The target was the Spo0A C-terminal domain-containing protein from Clostridium perfringens: MEVLLLSELERFYIEQNFERDNFNLIEEVDKILSEFIDENLKCYNYFKTGIMLLFEKKWRASSKTELFHEIARINEVKSGSTVSRTMRNYMLVLFGKKREFQSLEIDIEKYKLKFNKKPTEYYFIYQIYREIIAKNYKYFES

The starting design was a 74-residue minibinder: MAEDFEGMSEEERRRFAEKRKVYKRALEREVRILRERLRELGKGDKGVREDLENRLWATERHLEYVEEEERESQ

This is the structural model for those sequences.
């Protein structure tokens, strides 16, 4: 598969840092993710790791497959496909198995998460990643 | 902390507004890039098209947030 060029927005994020004294990324991720997923489930860590990887400046997946391999590596799971399958199965728990899906909107403090279709496991963490950025850009360091 | 709120008076409001302007410009450019890529792709790889569409939807939604914040900050 051909590697996609970095989007302008992704390039913008690479050039930014969150101010550590004013912003606790891990706390914000846990705040959002715990509303969807029991913190005691092993898949919670898969989702959390995925979101944290999207924020890492030095890491850039050229594909979703590489992201799931890295989540697996960090969580000591045999393969990325095992991770992605586990996360996908949990998406069915959260959003249902039915083909028809009504949108879901949920407000968690300042975060406004909206899913107008069933997200894949990737797009679930991507939406959380984007929402955290959208509501915290004031903590960027330029 | 109370000192942080005082530090957010005039100077911090200027920094915040500047960061918002920069972020908004990045969002606007991204919308243009994504629309162009979707136009060039046409009916290409369905997975790539869906990925671009999802990115566009998220980007347009967050541009709406930034515009709302601009209106509220006056």
């Amino acid at each position: 598969m051909e590697v996609l060029l970095l989007s302008e927005l992704e390039r913008f994020y690479i050039e930014q840092n969150f101010e550590r004294d004013n912003f606790n990324l891990i706390e914000e991720v846990d705040k959002i993710l715990s509303e969807f997923i029991d913190e005691n489930l092993k898949c919670y860590n898969y989702f959390k790791t995925g979101i944290m990887l999207l924020f890492e400046k030095k890491w850039r997946a050229s594909s979703k497959t590489e992201l799931f391999h890295e989540i697996a590596r960090i969580n000591e799971v045999k393969s990325g496909s095992t991770v992605s399958r586990t996360m996908r199965n949990y998406m069915l728990v959260l959003f249902g198995k039915k083909r028809e899906f009504q949108s879901l909107e949920i407000d968690i403090e300042k975060y406004k998460l909206k899913f107008n279709k069933k997200p894949t496991e990737y797009y679930f963490i991507y939406q959380i990643y984007r929402e955290i950025i959208a509501k915290n850009y004031k903590y960027f360091e330029s | 902390m109370a000192e942080d709120f005082e530090g957010m008076s005039e100077e911090e409001r200027r920094r915040f507004a500047e960061k918002r302007k920069v972020y908004k410009r990045a969002l606007e450019r991204e919308v243009r890039i994504l629309r162009e890529r979707l136009r060039e792709l046409g009916k290409g790889d369905k997975g790539v098209r869906e990925d671009l569409e999802n990115r566009l939807w998220a980007t347009e939604r967050h541009l709406e947030y930034v515009e709302e914040e601009e209106r509220e900050s006056q």

The site was mostly helical. The binder's first helix lay against target Leu9, Phe12, Tyr137 and Lys138, with binder Tyr23 resting on a largely hydrophobic patch. Its second helix crossed a more polar surface that included target Lys114, Tyr123, Tyr126, Arg130 and Glu131. All structures and outcomes here were computed, not measured in an experiment. Each variant made one change to the template, meaning the best design so far, and was compared with it.

Y65F greatly reduced predicted binding. Tyr65, on the binder's second helix, had rested against target Lys135, but with phenylalanine the binder could not be placed reliably. The change removed only a hydroxyl, and the old contact did not explain so large an effect.

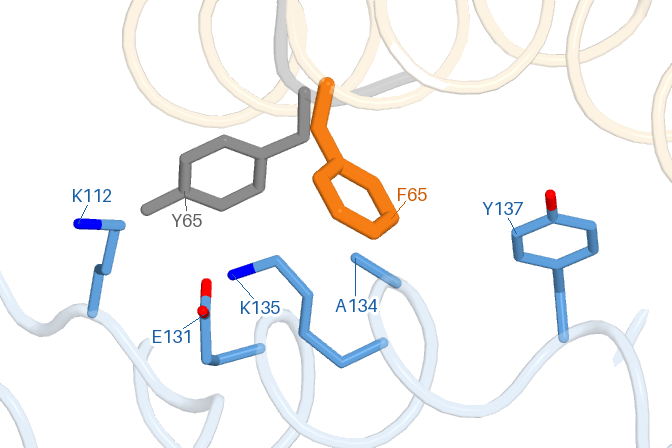
Y65F near target Glu131, Ala134 and Lys135, with the old side chain gray, the new one orange and target residues blue. Each close-up shows one of several predicted models, with close polar atoms joined by dashes; the description keeps to bonds found in a majority of the models.

H62S came out ahead in the prediction and became the template. On the second helix, His62 had lain against target Arg130 and Ala134 and hydrogen-bonded to Glu131. Serine only grazed Arg130 and Ala134, but binder Ala58 now met Arg130, while binder Tyr65 reached Ala134 and bonded to Glu131. The smaller side chain probably let its neighbors settle closer.

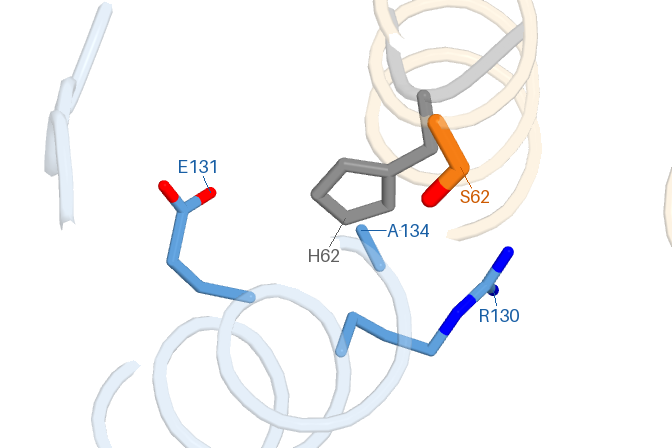
H62S beside target Arg130, Glu131 and Ala134.

T59A improved predicted binding. Binder Thr59, a turn away from Ser62, had hydrogen-bonded to target Arg130. Alanine hardly touched that arginine, which now formed a salt bridge with binder Glu30. Removing the hydroxyl may have freed Arg130 for a better partner. The template now carried both H62S and T59A.

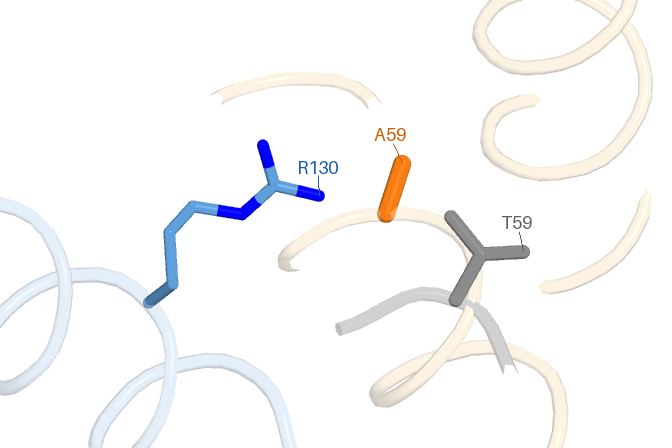
T59A beside target Arg130.

E30Q gave a much poorer predicted binder. From the first helix, Glu30 had hydrogen-bonded to target Tyr13 as well as pairing with Arg130. Glutamine, similar in size but neutral, made only a hydrogen bond to Arg130, which suggested that the negative charge mattered.

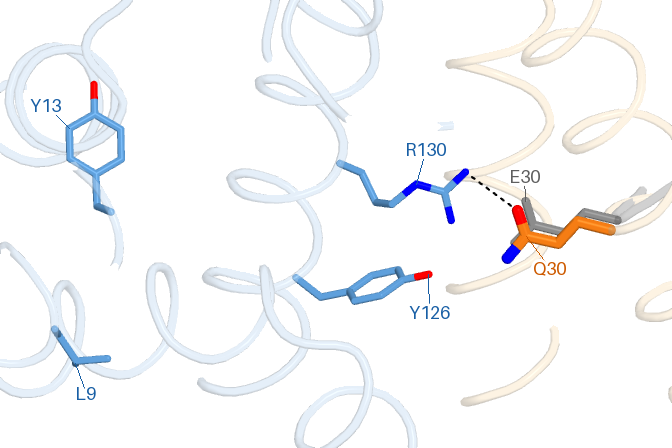
E30Q among target Leu9, Tyr13, Tyr126 and Arg130.

The L34V variant fell far behind in the prediction. Leu34, on the first helix, had packed against target Leu9, and valine left no dependable model of the complex. Being shorter and branched near the backbone, valine may have failed to reach Leu9 or made the helix less stable.

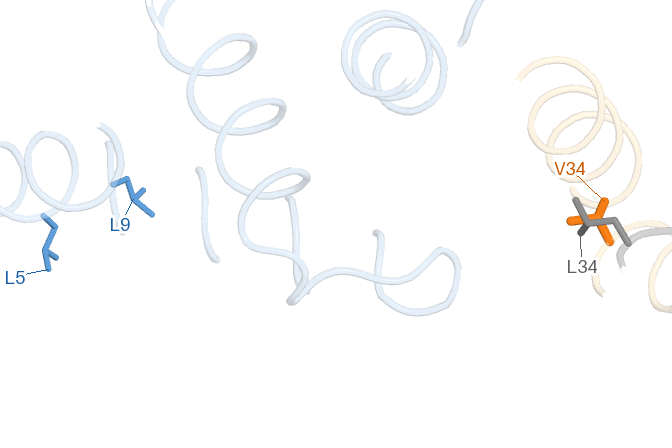
L34V near target Leu5 and Leu9.

With L52H, predicted binding was essentially unchanged. Leu52, on the second helix, had no consistent target partner. Histidine brushed target Leu6, and binder Trp57 gained a hydrogen bond to the backbone of target Lys114. These additions brought no clear benefit, so the template kept leucine.

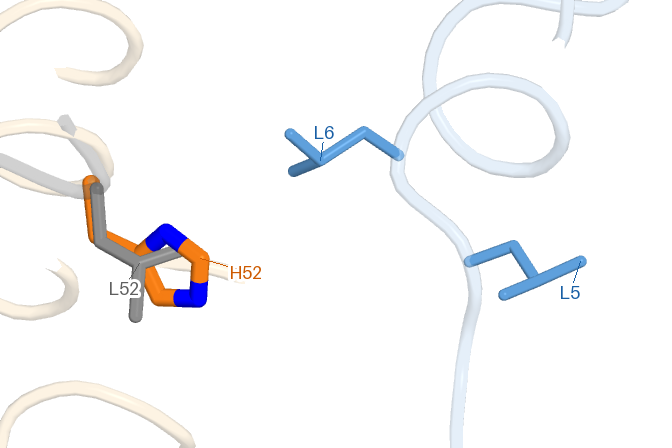
L52H near target Leu5 and Leu6.

Y65R came out about level in the prediction and was not adopted. In this template, binder Tyr65 hydrogen-bonded to the backbone of target Lys112 and lay against Glu131, Ala134 and Lys135. Arginine packed against Lys112 and Ala134 and formed a salt bridge with Glu131. That gain may have offset losses elsewhere, as binder Tyr23 left Ala134 and binder Arg61 lost its bond to the Lys112 backbone.

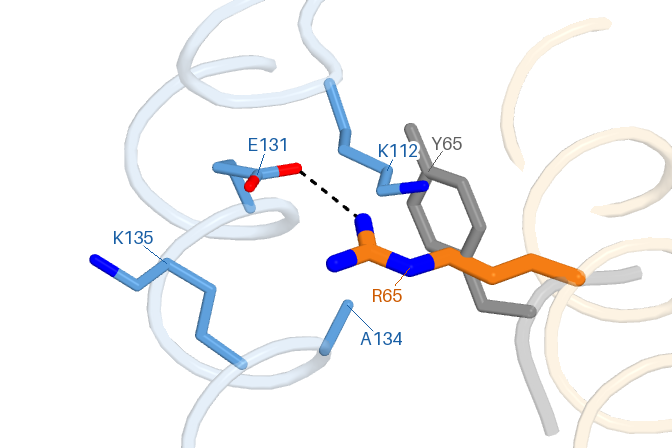
Y65R with target Lys112, Glu131, Ala134 and Lys135.

Y65I left predicted binding about the same, so tyrosine stayed. Isoleucine held on to target Ala134 and Lys135 as the binder shifted. Binder Arg55 moved from target Tyr126 to Tyr123, binder Arg61 paired with target Glu131, and binder Lys19 lost its bond to the backbone of target Phe140. Position 65 evidently needed neither a ring nor a hydroxyl here. Phenylalanine had been tried before H62S and T59A, so its different outcome may have reflected different surroundings.

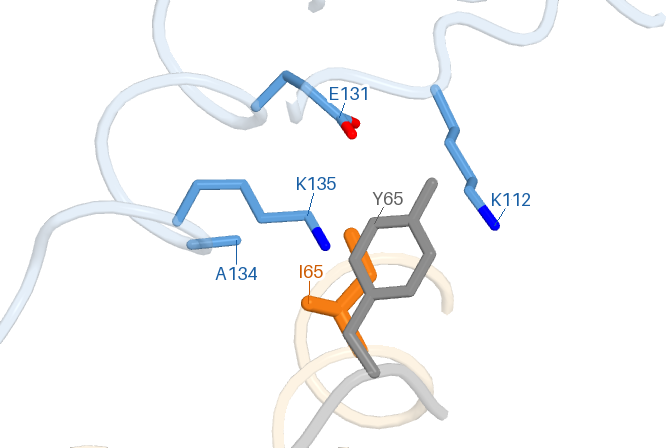
Y65I with target Lys112, Glu131, Ala134 and Lys135.

A58E reduced predicted binding. Ala58, on the second helix, had sat against target Tyr126 and Arg130. Glutamate kept those contacts and added hydrogen bonds to target Tyr123 and Gln127, while binder Arg61 gained a salt bridge to target Glu131. However, binder Lys19, Asn54 and Tyr65 lost hydrogen bonds to target Phe140, Lys117 and Lys112, respectively. Accommodating the larger side chain apparently cost more across the interface than it gained locally.

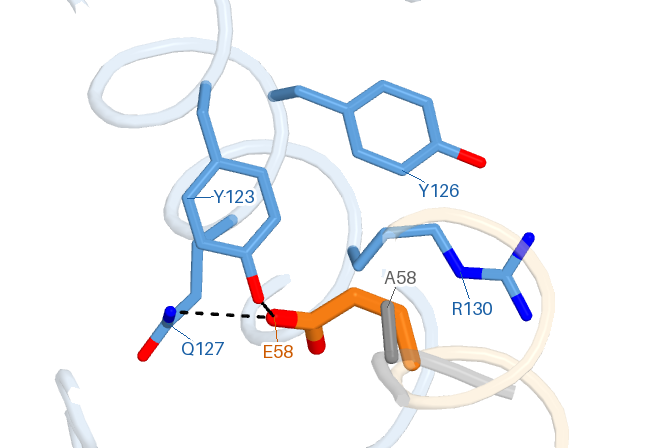
A58E among target Tyr123, Tyr126, Gln127 and Arg130.

L27D was a far poorer predicted binder. Leu27, on the first helix, had made only light contact with target Tyr13 and Arg130, yet with aspartate no convincing bound arrangement emerged. A short, charged side chain may have been costly to shield from water there, and aspartate also tends to weaken helices.

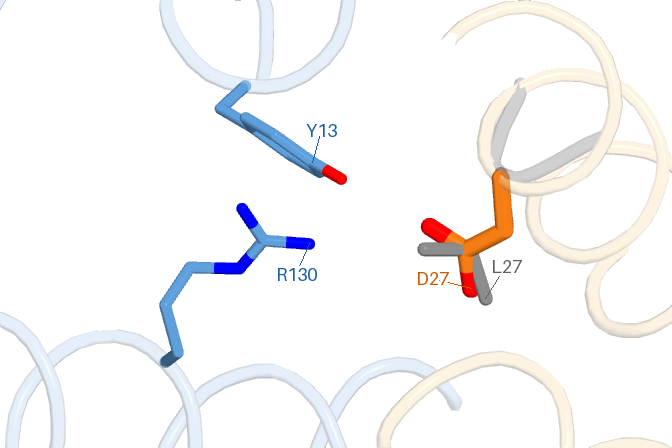
L27D laid onto the template's pose, near target Tyr13 and Arg130.

A59E sharply reduced predicted binding. Where binder Ala59 had only skimmed target Arg130, glutamate formed a salt bridge with it, and the binder moved. Binder Ser62 and Arg61 gained polar contacts with target Arg130 and Glu131, respectively, but binder Glu30 lost its bridge and binder Arg55 came off target Tyr126. Like threonine before it, glutamate seemed to compete with Glu30 for the same arginine.

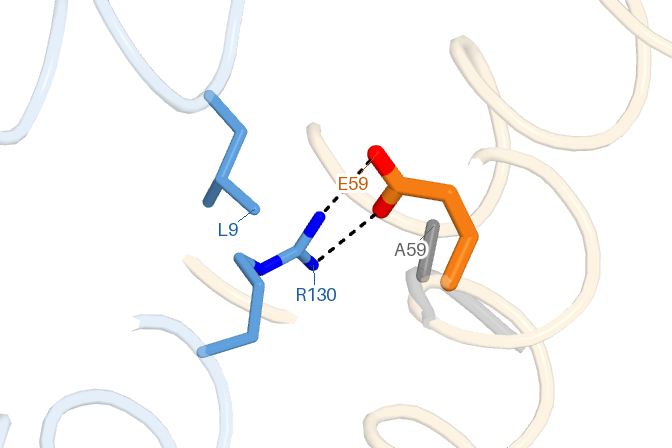
A59E near target Leu9 and Arg130.

R15H came out behind in the prediction. Arg15, on the first helix, had paired with target Glu19 in the starting design, but it had no lasting target contact in the template, and histidine made none either. The contacts therefore did not explain the loss.

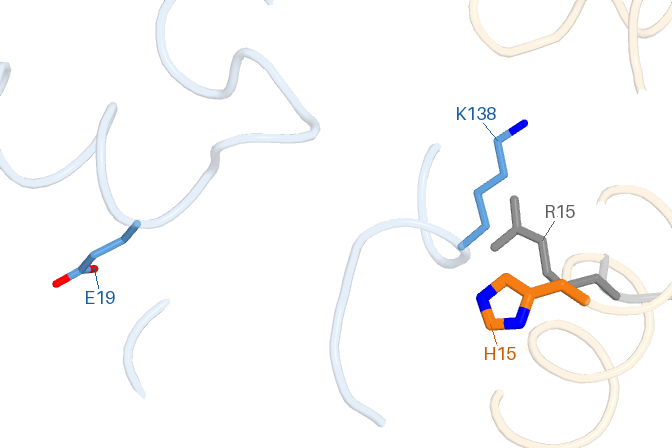
R15H with target Glu19 and Lys138.

R29Q made no appreciable difference to predicted binding and was not kept. In the template, first-helix Arg29 only grazed target Glu8, and glutamine found no regular partner. So marginal a contact probably contributed little.

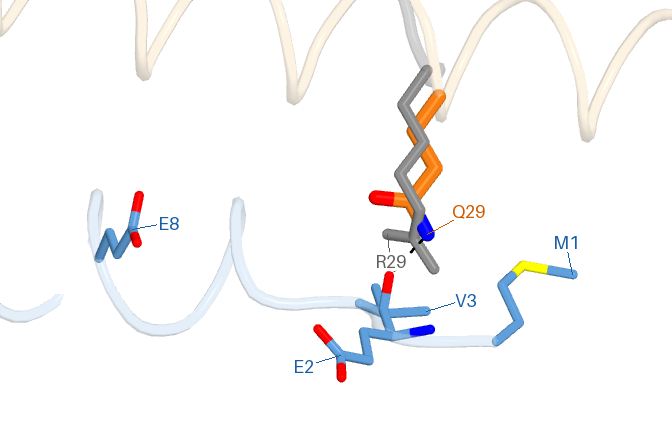
R29Q with target Met1, Glu2, Val3 and Glu8.

D51E produced a poorer predicted binder. Asp51, on the second helix, had formed a salt bridge with target Lys64, and glutamate did too. The longer, more flexible side chain may have made that pairing less favorable, although the contacts themselves showed no difference.

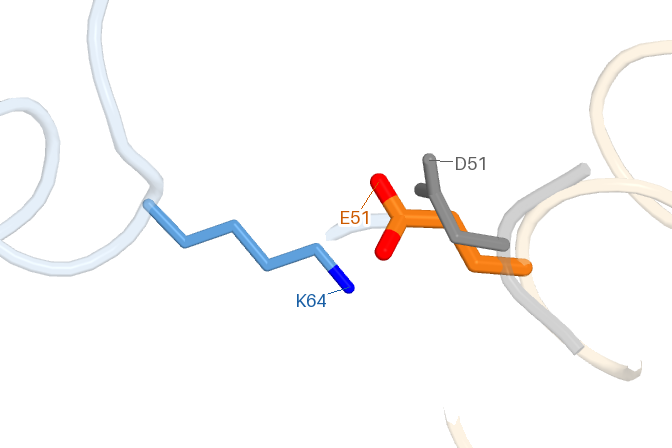
D51E beside target Lys64.

With V66A, predicted binding was greatly reduced. Val66, on the second helix, had lightly touched target Tyr137, whereas alanine lost that contact and the binder shifted. Binder Arg61 and Glu68 gained salt bridges to target Glu131 and Lys112, but binder Lys19, Asp51 and Arg55 lost polar links to target Phe140, Lys64 and Tyr122, respectively. Valine may have helped hold the helices in position despite its small direct role.

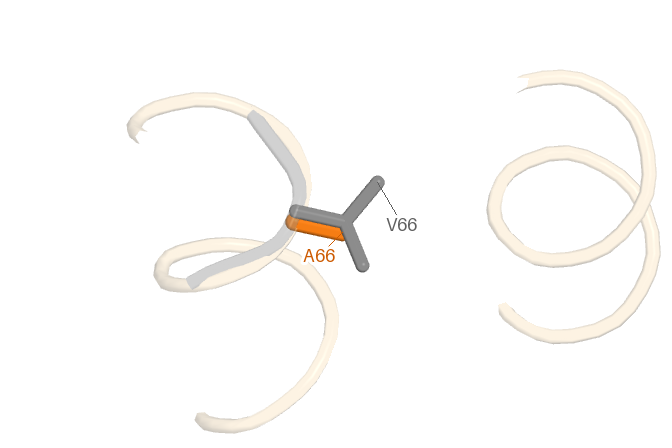
V66A, with the old binder laid onto the new pose and no target residue close enough to draw.

K19P landed far behind in the prediction. Binder Lys19 had formed a salt bridge with target Glu19, packed against Lys138 and hydrogen-bonded to the backbones of Lys138 and Phe140. The proline variant had no trustworthy placement on the target. Proline lacks lysine's charge and reach, and probably also distorted the first helix.

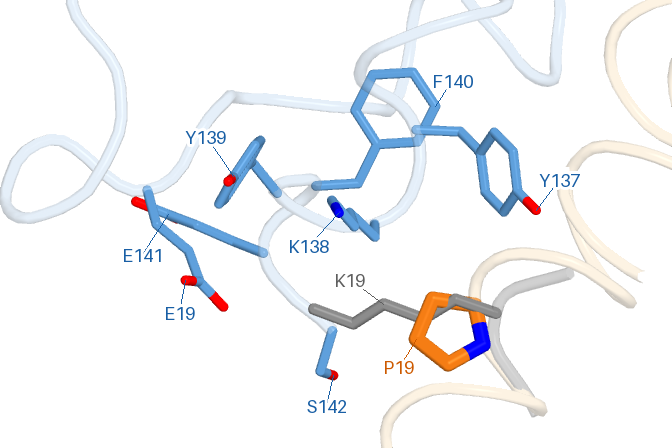
K19P laid onto the template's pose, near target Glu19, Lys138 and Phe140.

L27Y left predicted binding roughly unchanged and was not carried forward. Tyrosine traded leucine's light contacts with target Tyr13 and Arg130 for packing against Ala134. As the binder shifted, its Lys19 and Arg20 gained contacts with target Tyr137, and its Tyr23 left Ile133 and Ala134 and bonded to the backbone of target Glu141. Binder Arg55 lost its bond to target Tyr122. Set beside aspartate, this suggested that position 27 suited bulky, uncharged side chains.

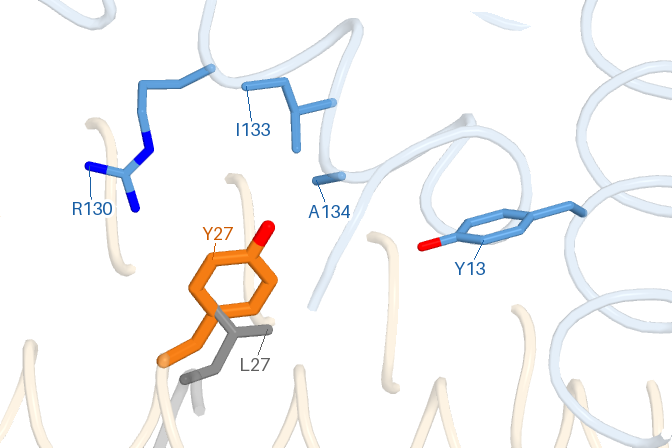
L27Y among target Tyr13, Arg130, Ile133 and Ala134.

D51A reduced predicted binding. Alanine gave up the salt bridge to target Lys64 and only brushed Tyr123, and a new hydrogen bond from binder Arg55 to target Tyr126 did not make up the difference. Together with D51E, this implied that both the charge and the length of aspartate mattered.

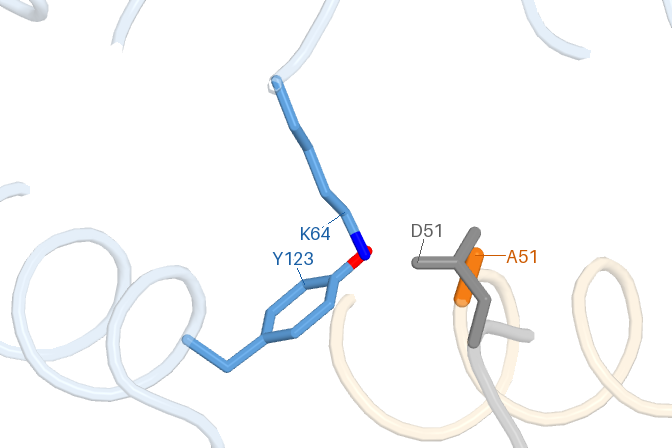
D51A near target Lys64 and Tyr123.

The best design carried H62S and T59A and was a far better predicted binder than the start, with a confidently modelled interface: MAEDFEGMSEEERRRFAEKRKVYKRALEREVRILRERLRELGKGDKGVREDLENRLWAAERSLEYVEEEERESQ

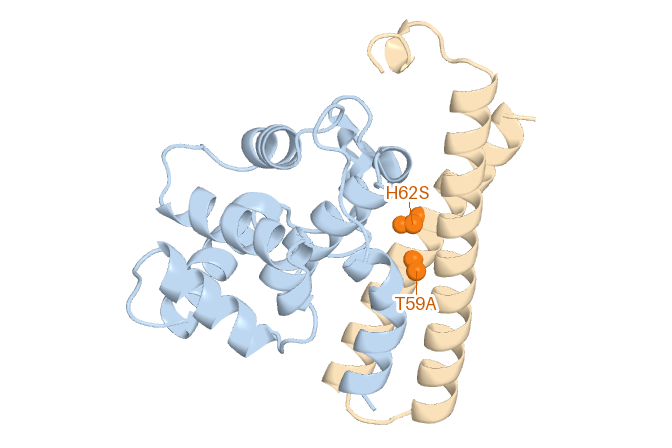
The final complex, with the target pale blue, the binder pale orange and the changed side chains, Ser62 and Ala59, as orange spheres.

The predictions favored a binder that gave target Arg130 room and a well-placed acidic partner: small side chains at binder positions 58, 59 and 62, and glutamate at 30. They also favored lysine at 19, reaching target Glu19 and the nearby backbone, aspartate at 51 for target Lys64, and leucine at 34 against target Leu9. Binder Tyr23, Asn54, Arg55 and Trp57 carried much of the remaining modelled interface, though none was varied.

Binder positions 29 and 52 tolerated the changes tried, 27 accepted leucine or tyrosine, and 65 accepted tyrosine, arginine or isoleucine, although phenylalanine fared badly in the starting design. The predictions favored avoiding acidic side chains at 27, 58 and 59 and proline at 19, and keeping binder Arg15 and Val66 even though they made little or no direct contact with the target.